# A nanobody against a Pseudanabaena response regulator receiver protein

Target: MQRRKESLENLENNLLENGSEQDLLINPLILLADDNPINIETFANYLTSRGYRVILAANGQEAIDLAIAQKPNLVLMDIQMPVLDGIAAIEIIRANPFLKHIPIVALTALAMQGDREKCMAVGANEYLAKPVQLSHLTATIQRLLSSSA

Starting nanobody, numbered sequentially along the chain: QVQLVESGGGLVQAGGSLKVSCAASGRTYNLGIMAWFRQAPGKEREFVSGINWGGGTKYADSVKGRFTISRDNTKNTVSLQMDSLKPEDTAVYYCAADLILPGWRESEDDYDYWGQGTQVTVSS

In silico complex, binder last:
Amino acid sequence: MQRRKESLENLENNLLENGSEQDLLINPLILLADDNPINIETFANYLTSRGYRVILAANGQEAIDLAIAQKPNLVLMDIQMPVLDGIAAIEIIRANPFLKHIPIVALTALAMQGDREKCMAVGANEYLAKPVQLSHLTATIQRLLSSSA
Amino acid sequence: QVQLVESGGGLVQAGGSLKVSCAASGRTYNLGIMAWFRQAPGKEREFVSGINWGGGTKYADSVKGRFTISRDNTKNTVSLQMDSLKPEDTAVYYCAADLILPGWRESEDDYDYWGQGTQVTVSS
Repeated sequence: MQRRKESLENLENNLLENGSEQDLLINPLILLADDNPINIETFANYLTSRGYRVILAANGQEAIDLAIAQKPNLVLMDIQMPVLDGIAAIEIIRANPFLKHIPIVALTALAMQGDREKCMAVGANEYLAKPVQLSHLTATIQRLLSSSA
Repeated sequence: QVQLVESGGGLVQAGGSLKVSCAASGRTYNLGIMAWFRQAPGKEREFVSGINWGGGTKYADSVKGRFTISRDNTKNTVSLQMDSLKPEDTAVYYCAADLILPGWRESEDDYDYWGQGTQVTVSS
């Protein structure tokens, strides 16, 4: 019993770092681009509790800069950001030969007609309407990270 | 790159209080985690307290209940309020930061950015 309990704790640590349940990527790096501090707190806290590493961008330009510098495994891109919006950021990422294969999930409010079509046309892999169900977000991320291999 | 500058150190009598602060500047993105480490003469640098962007905190056992970490994400600053100070709290206090969440990072090797340190001296 004592050895099993210690082995289980070691297995849980290995799953977070070297993860058998995340066999393709160990602690995937997610770039979260959103200018709303409440959204950032909600998504970042959830994703880190699920074993992801997270870097934070407050606008589209920061998202591009961090994608170049850190080469994340997936981008969560809020579309409606002030400085450089998410549509423009996706286009720039897709035009970069070193970044164009990174999975991108577009996050947006359903208030604008055609938002999904615009996101998909510029190269988003998935579109999720706000408010985002967190279990659906995790399932989408896991699916996209598995298929990008 | 991120530049960290500590301030607020000094001399204080045992039982007193002191607040140290750290400002991040340069090309500062939202820093995922910020922390304080300290190094007493002849000792290894040790973790004191950390705070992530979402407000989650962690404290070394030796300072729990006496020290309070806080951050202001709009100013990229972190502060450490130190109350009920003891002579064994005498050390150089270092601000540290990293871009990447997650987790509680108590190892100095987990932080890419470091300040120059500020001296805190607690006299009896």

All structures and binding outcomes here are computed, not measured in an assay.

## The target's L56 and the neighboring strand

What does N30S/W53F do to the starting nanobody? The candidate is more likely to bind, by the model, and becomes the reference. The start has no reliable placement, whereas now S30 in CDR1 rests on target L56, and F53 in CDR2 on target I40 and L56. Phenylalanine suits these nonpolar side chains, but either mutation could be responsible.

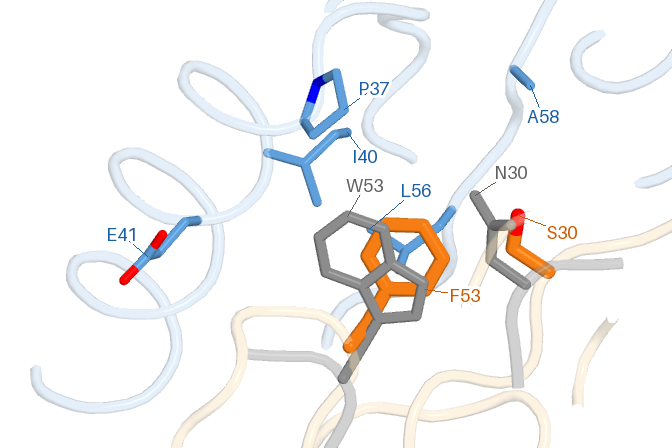
W53F and N30S near target I40 and L56, with old side chains gray, new ones orange and target residues blue. In every panel, a dashed line is a polar contact in that particular model; the text counts only contacts that most of the models share.

How does G32V/L99Y/D110R compare? It scores far below the reference and has no dependable pose. Binder G32 grazes target L56, L99 in CDR3 grazes target V54, I55 and Q70, and D110 makes no lasting contact. Crowding or the charge reversal could be at fault.

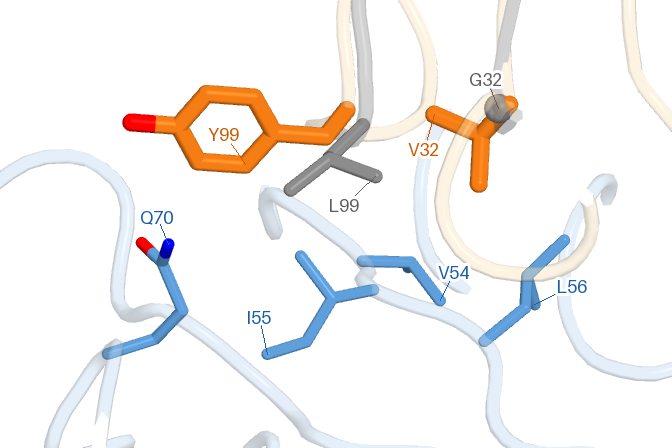
L99Y and G32V, laid onto the earlier pose, near target V54, I55, L56 and Q70.

What follows from F53W/L99G/L101D? The combination is predicted to be severely damaging, leaving no convincing placement. In the reference, binder L101 lies against target A44, T48 and V54, with a backbone hydrogen bond to V54. Aspartate would put charge on a largely nonpolar patch, though the restored tryptophan or flexible glycine could also hurt.

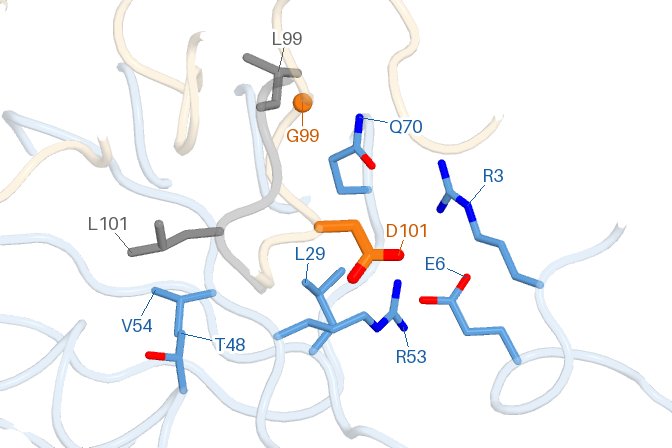
L101D and L99G, laid onto the earlier pose, near target T48, R53 and V54.

## CDR3 and the target surface around V54

What is the effect of D110Y/Y111F? The candidate is far less likely to bind, by the model, and cannot be placed reliably. Neither original residue touches the target consistently, so contacts do not explain this. They may help shape CDR3.

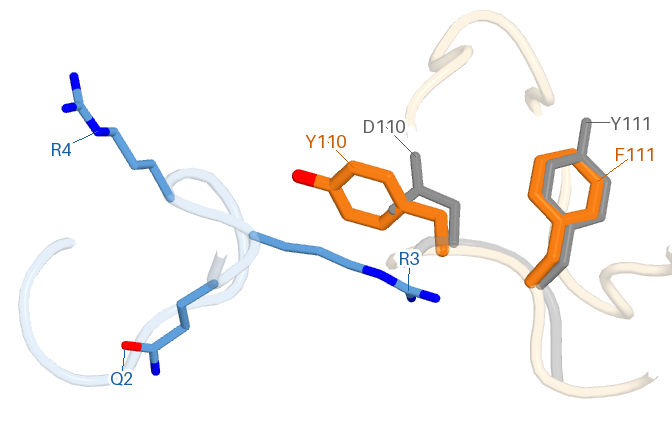
D110Y and Y111F, laid onto the earlier pose, near target Q2, R3 and R4.

How does I100T fare alone? It is far inferior by the score, with no trustworthy pose. Binder I100 sits against target L29, R53 and I55. Threonine is smaller and more polar, and this reference may depend on the isoleucine's packing.

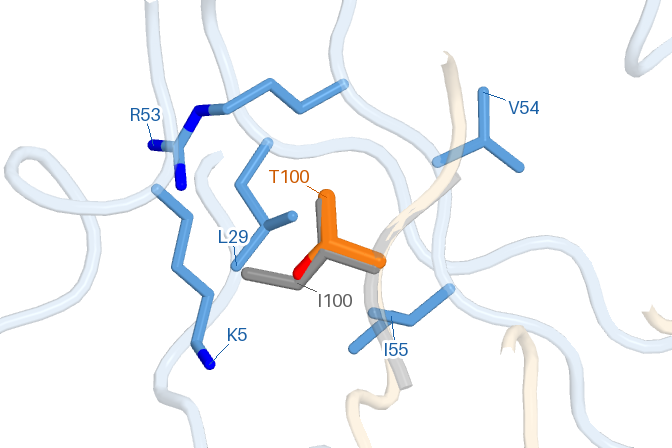
I100T near target L29, R53 and I55.

Where does K58E/L101W stand? It is predicted to bind more tightly and becomes the reference. Binder W101 keeps the backbone bond to target V54, spreads over I40, E41, A44, N45, V54 and L56, and hydrogen-bonds to N45. Its broad ring and polar NH plausibly suit this mixed surface. Position 58 stays out of steady contact, though its contribution is not isolated.

The pose shifts: binder S30 gains a hydrogen bond to target E62 and L99 settles against Q70, while binder Y29 leaves target E62 and I100 leaves L29.

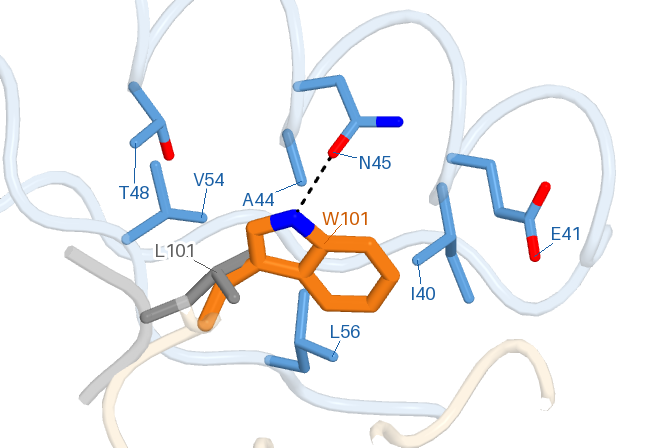
L101W among target I40, E41, A44, N45, V54 and L56.

## CDR1 beside target L56 and E62

What happens with S30R? The model predicts weaker binding, so serine stays. Arginine replaces the hydrogen bond to target E62 with a salt bridge, and extends the packing from L56 to A57, A58 and E62. The pose also moves, suggesting that fitting the long side chain costs more than its contacts repay.

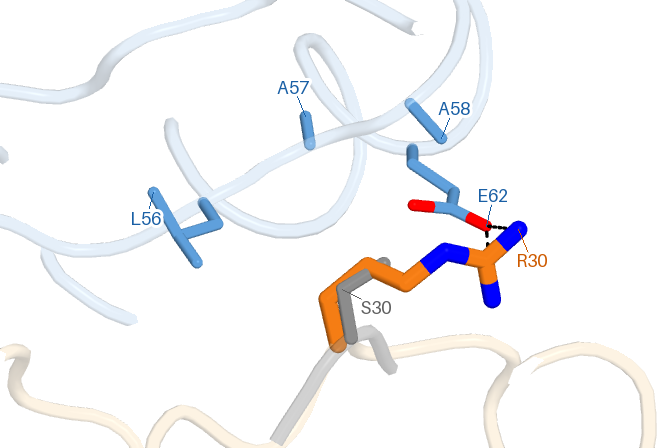
S30R near target L56, A57, A58 and E62.

And G32A? This mutation is predicted to be advantageous and is carried forward. Glycine only brushes target L56, while alanine packs against it. The added methyl probably fills a small gap and may steady the loop.

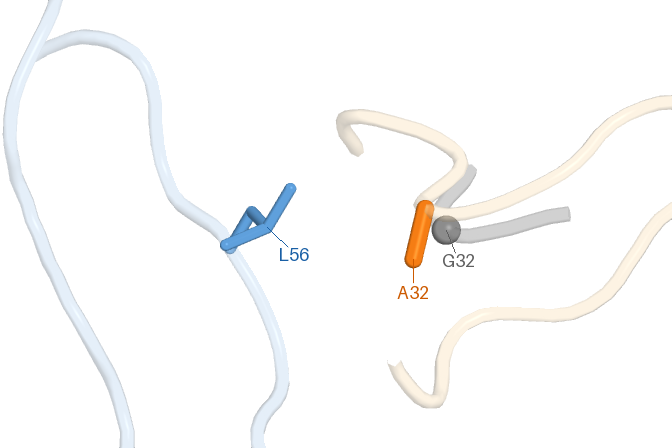
G32A beside target L56.

## CDR2 and CDR3 along the target's E41 helix

How does N52T/F53Y/G56R perform? It scores above the reference and replaces it. Binder N52 and G56 hardly reach target E41, but T52 hydrogen-bonds to it and R56 lies against it in a salt bridge. Y53 retains the packing on target I40 and L56. Pairing the acid with a hydroxyl and a positive charge is a likely explanation, although the mutations are not separated.

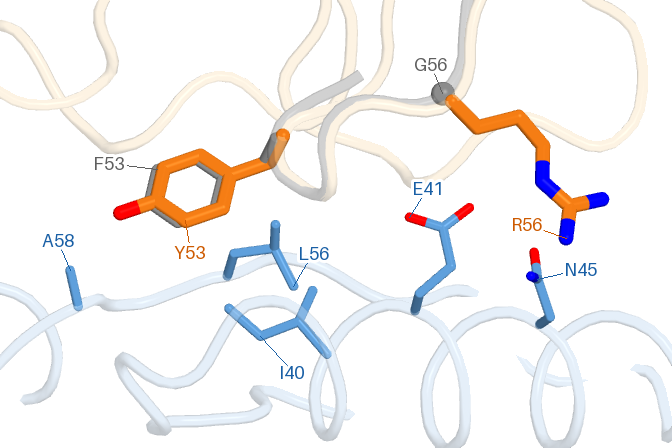
F53Y and G56R near target I40, E41, N45 and L56.

What does G54F/D98E/I100Y bring? It is predicted to bind much more weakly. Binder F54 turns glancing contact into packing on target P37, I40 and E41. Y100 trades target M1 and R53 for L29, I55 and a hydrogen bond to Q70, while E98 loses aspartate's salt bridge to target R3.

As the pose shifts, binder R27 pairs with target D65 and L99 meets I55. However, binder A32 loses target L56, T52 loses its bond to E41, and Y53 loses I40. The new contacts apparently cannot compensate.

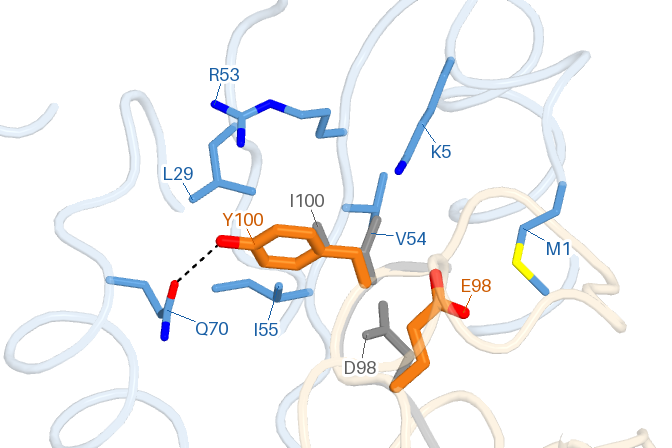
I100Y and D98E near target M1, L29, R53, I55 and Q70.

How does P102R/G103L/R105L rank? It is superior by the score and becomes the reference, with a shifted pose. Binder P102 and G103 only skim target T48, whereas L103 covers N45, T48 and S49. R102 has no persistent contact, nor does position 105 before or after. Leucine's coverage of the helix may help, as may a reshaped loop.

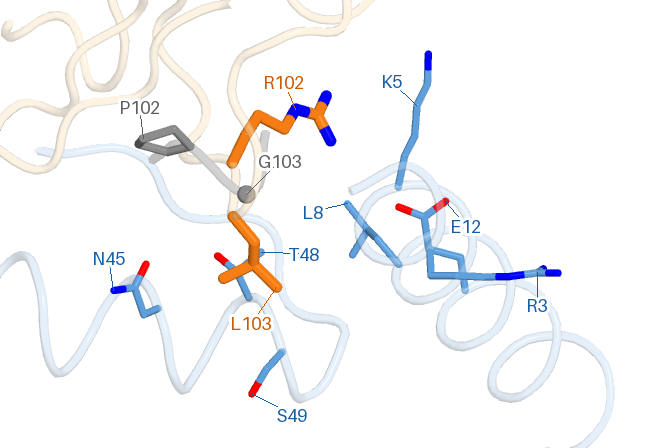
G103L and P102R near target N45, T48 and S49.

## Around the rim of the interface

What comes of Y29N in CDR1? It is predicted to be tolerated, scoring about level, and the reference stays. Tyrosine leans on target D65 and L66, while the smaller asparagine keeps only L66. The D65 contact seems to add little.

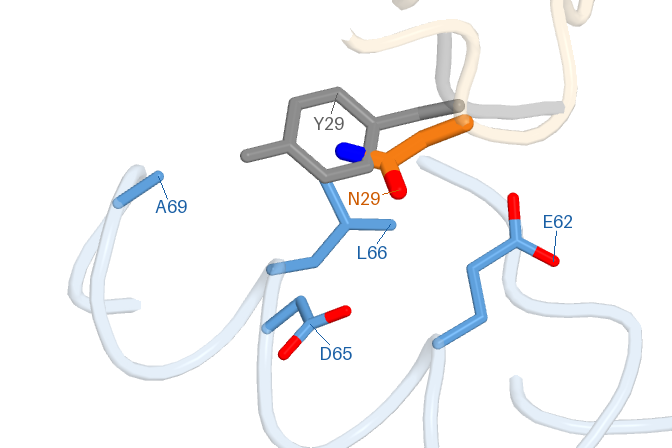
Y29N near target D65 and L66.

How does I100T/R102V/L103F compare? Predicted binding is essentially unchanged, and the mutations are not kept. Binder T100 exchanges packing on target R53 for light contact with R53, V54 and I55. V102 remains disengaged, and F103 retains only target N45. I100T is severely damaging in the earlier design, so the contacts acquired since, or the accompanying mutations, may cushion it here.

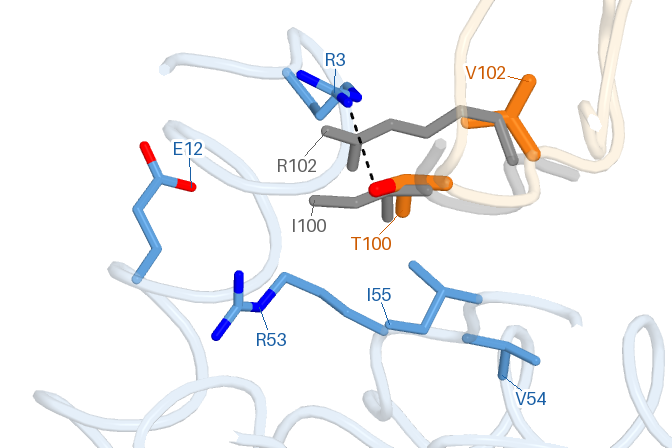
I100T and R102V near target R53, V54 and I55.

What about G55K/E106Q? It scores about the same, leaving the reference in place. Binder K55, like glycine, merely brushes target E41, and position 106 has no steady contact with either side chain. A positive charge near an acid need not form a salt bridge.

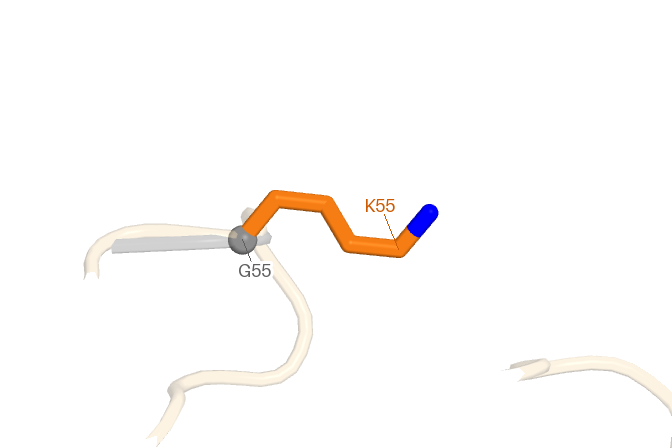
G55K, with no target residue close enough to be drawn.

Where does G54V/L103Y/E106Y land? It is about as likely to bind, by the model, and is not adopted. Binder V54 gains packing on target P37, I40 and E41, and L99 on Q70. Y103 keeps only target N45, and Y106 stays disengaged. Meanwhile, binder T52 loses its bond to target E41, and R56 loses its E41 packing and a hydrogen bond to N45. Gains and losses appear to cancel.

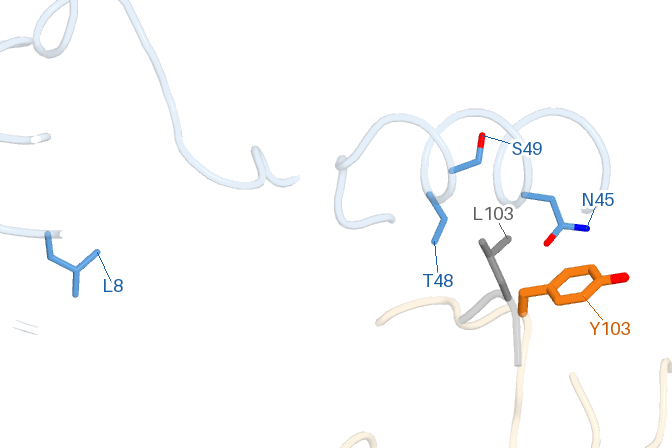
L103Y near target N45, T48 and S49.

## What the target wants from a binder

The best design carries N30S/G32A/N52T/W53Y/G56R/K58E/L101W/P102R/G103L/R105L. It scores far above the start and has a confidently predicted interface.

Its sequence is: QVQLVESGGGLVQAGGSLKVSCAASGRTYSLAIMAWFRQAPGKEREFVSGITYGGRTEYADSVKGRFTISRDNTKNTVSLQMDSLKPEDTAVYYCAADLIWRLWLESEDDYDYWGQGTQVTVSS

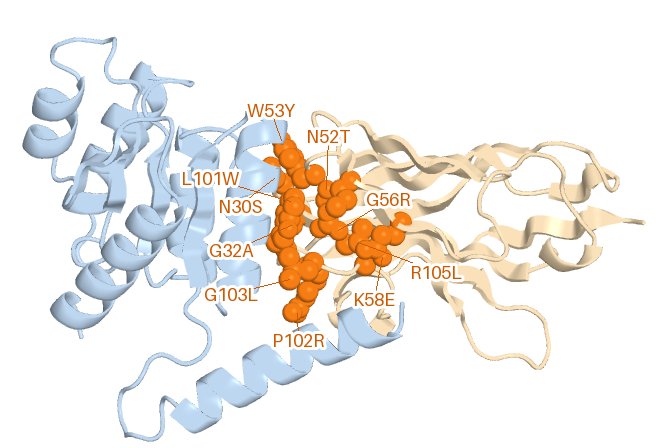
The final complex, with the target pale blue, the binder pale orange and side chains that differ from the start as orange spheres.

The predictions favor covering the target's nonpolar I40, A44, V54 and L56 patch. Tryptophan at binder 101 spans it, bonding to target N45 and the V54 backbone, supported by phenylalanine or tyrosine at binder 53 and alanine at 32. They also favor polar partners for the flanking acids: binder S30 for target E62, and T52 and R56 for E41.

At the rim, binder Y29 meets target D65 and L66, I100 meets R53, and L103 meets N45, T48 and S49. These positions accept some substitution once the center is established.

The predictions argue against arginine at binder 30, and against I100T in a sparsely supported interface. Less certainly, since the mutations come in groups, they discourage aspartate at 101, replacing D110, and bulk at 54, which twice accompanies loss of T52's bond to target E41. Added contacts appear most useful when they preserve the existing fit.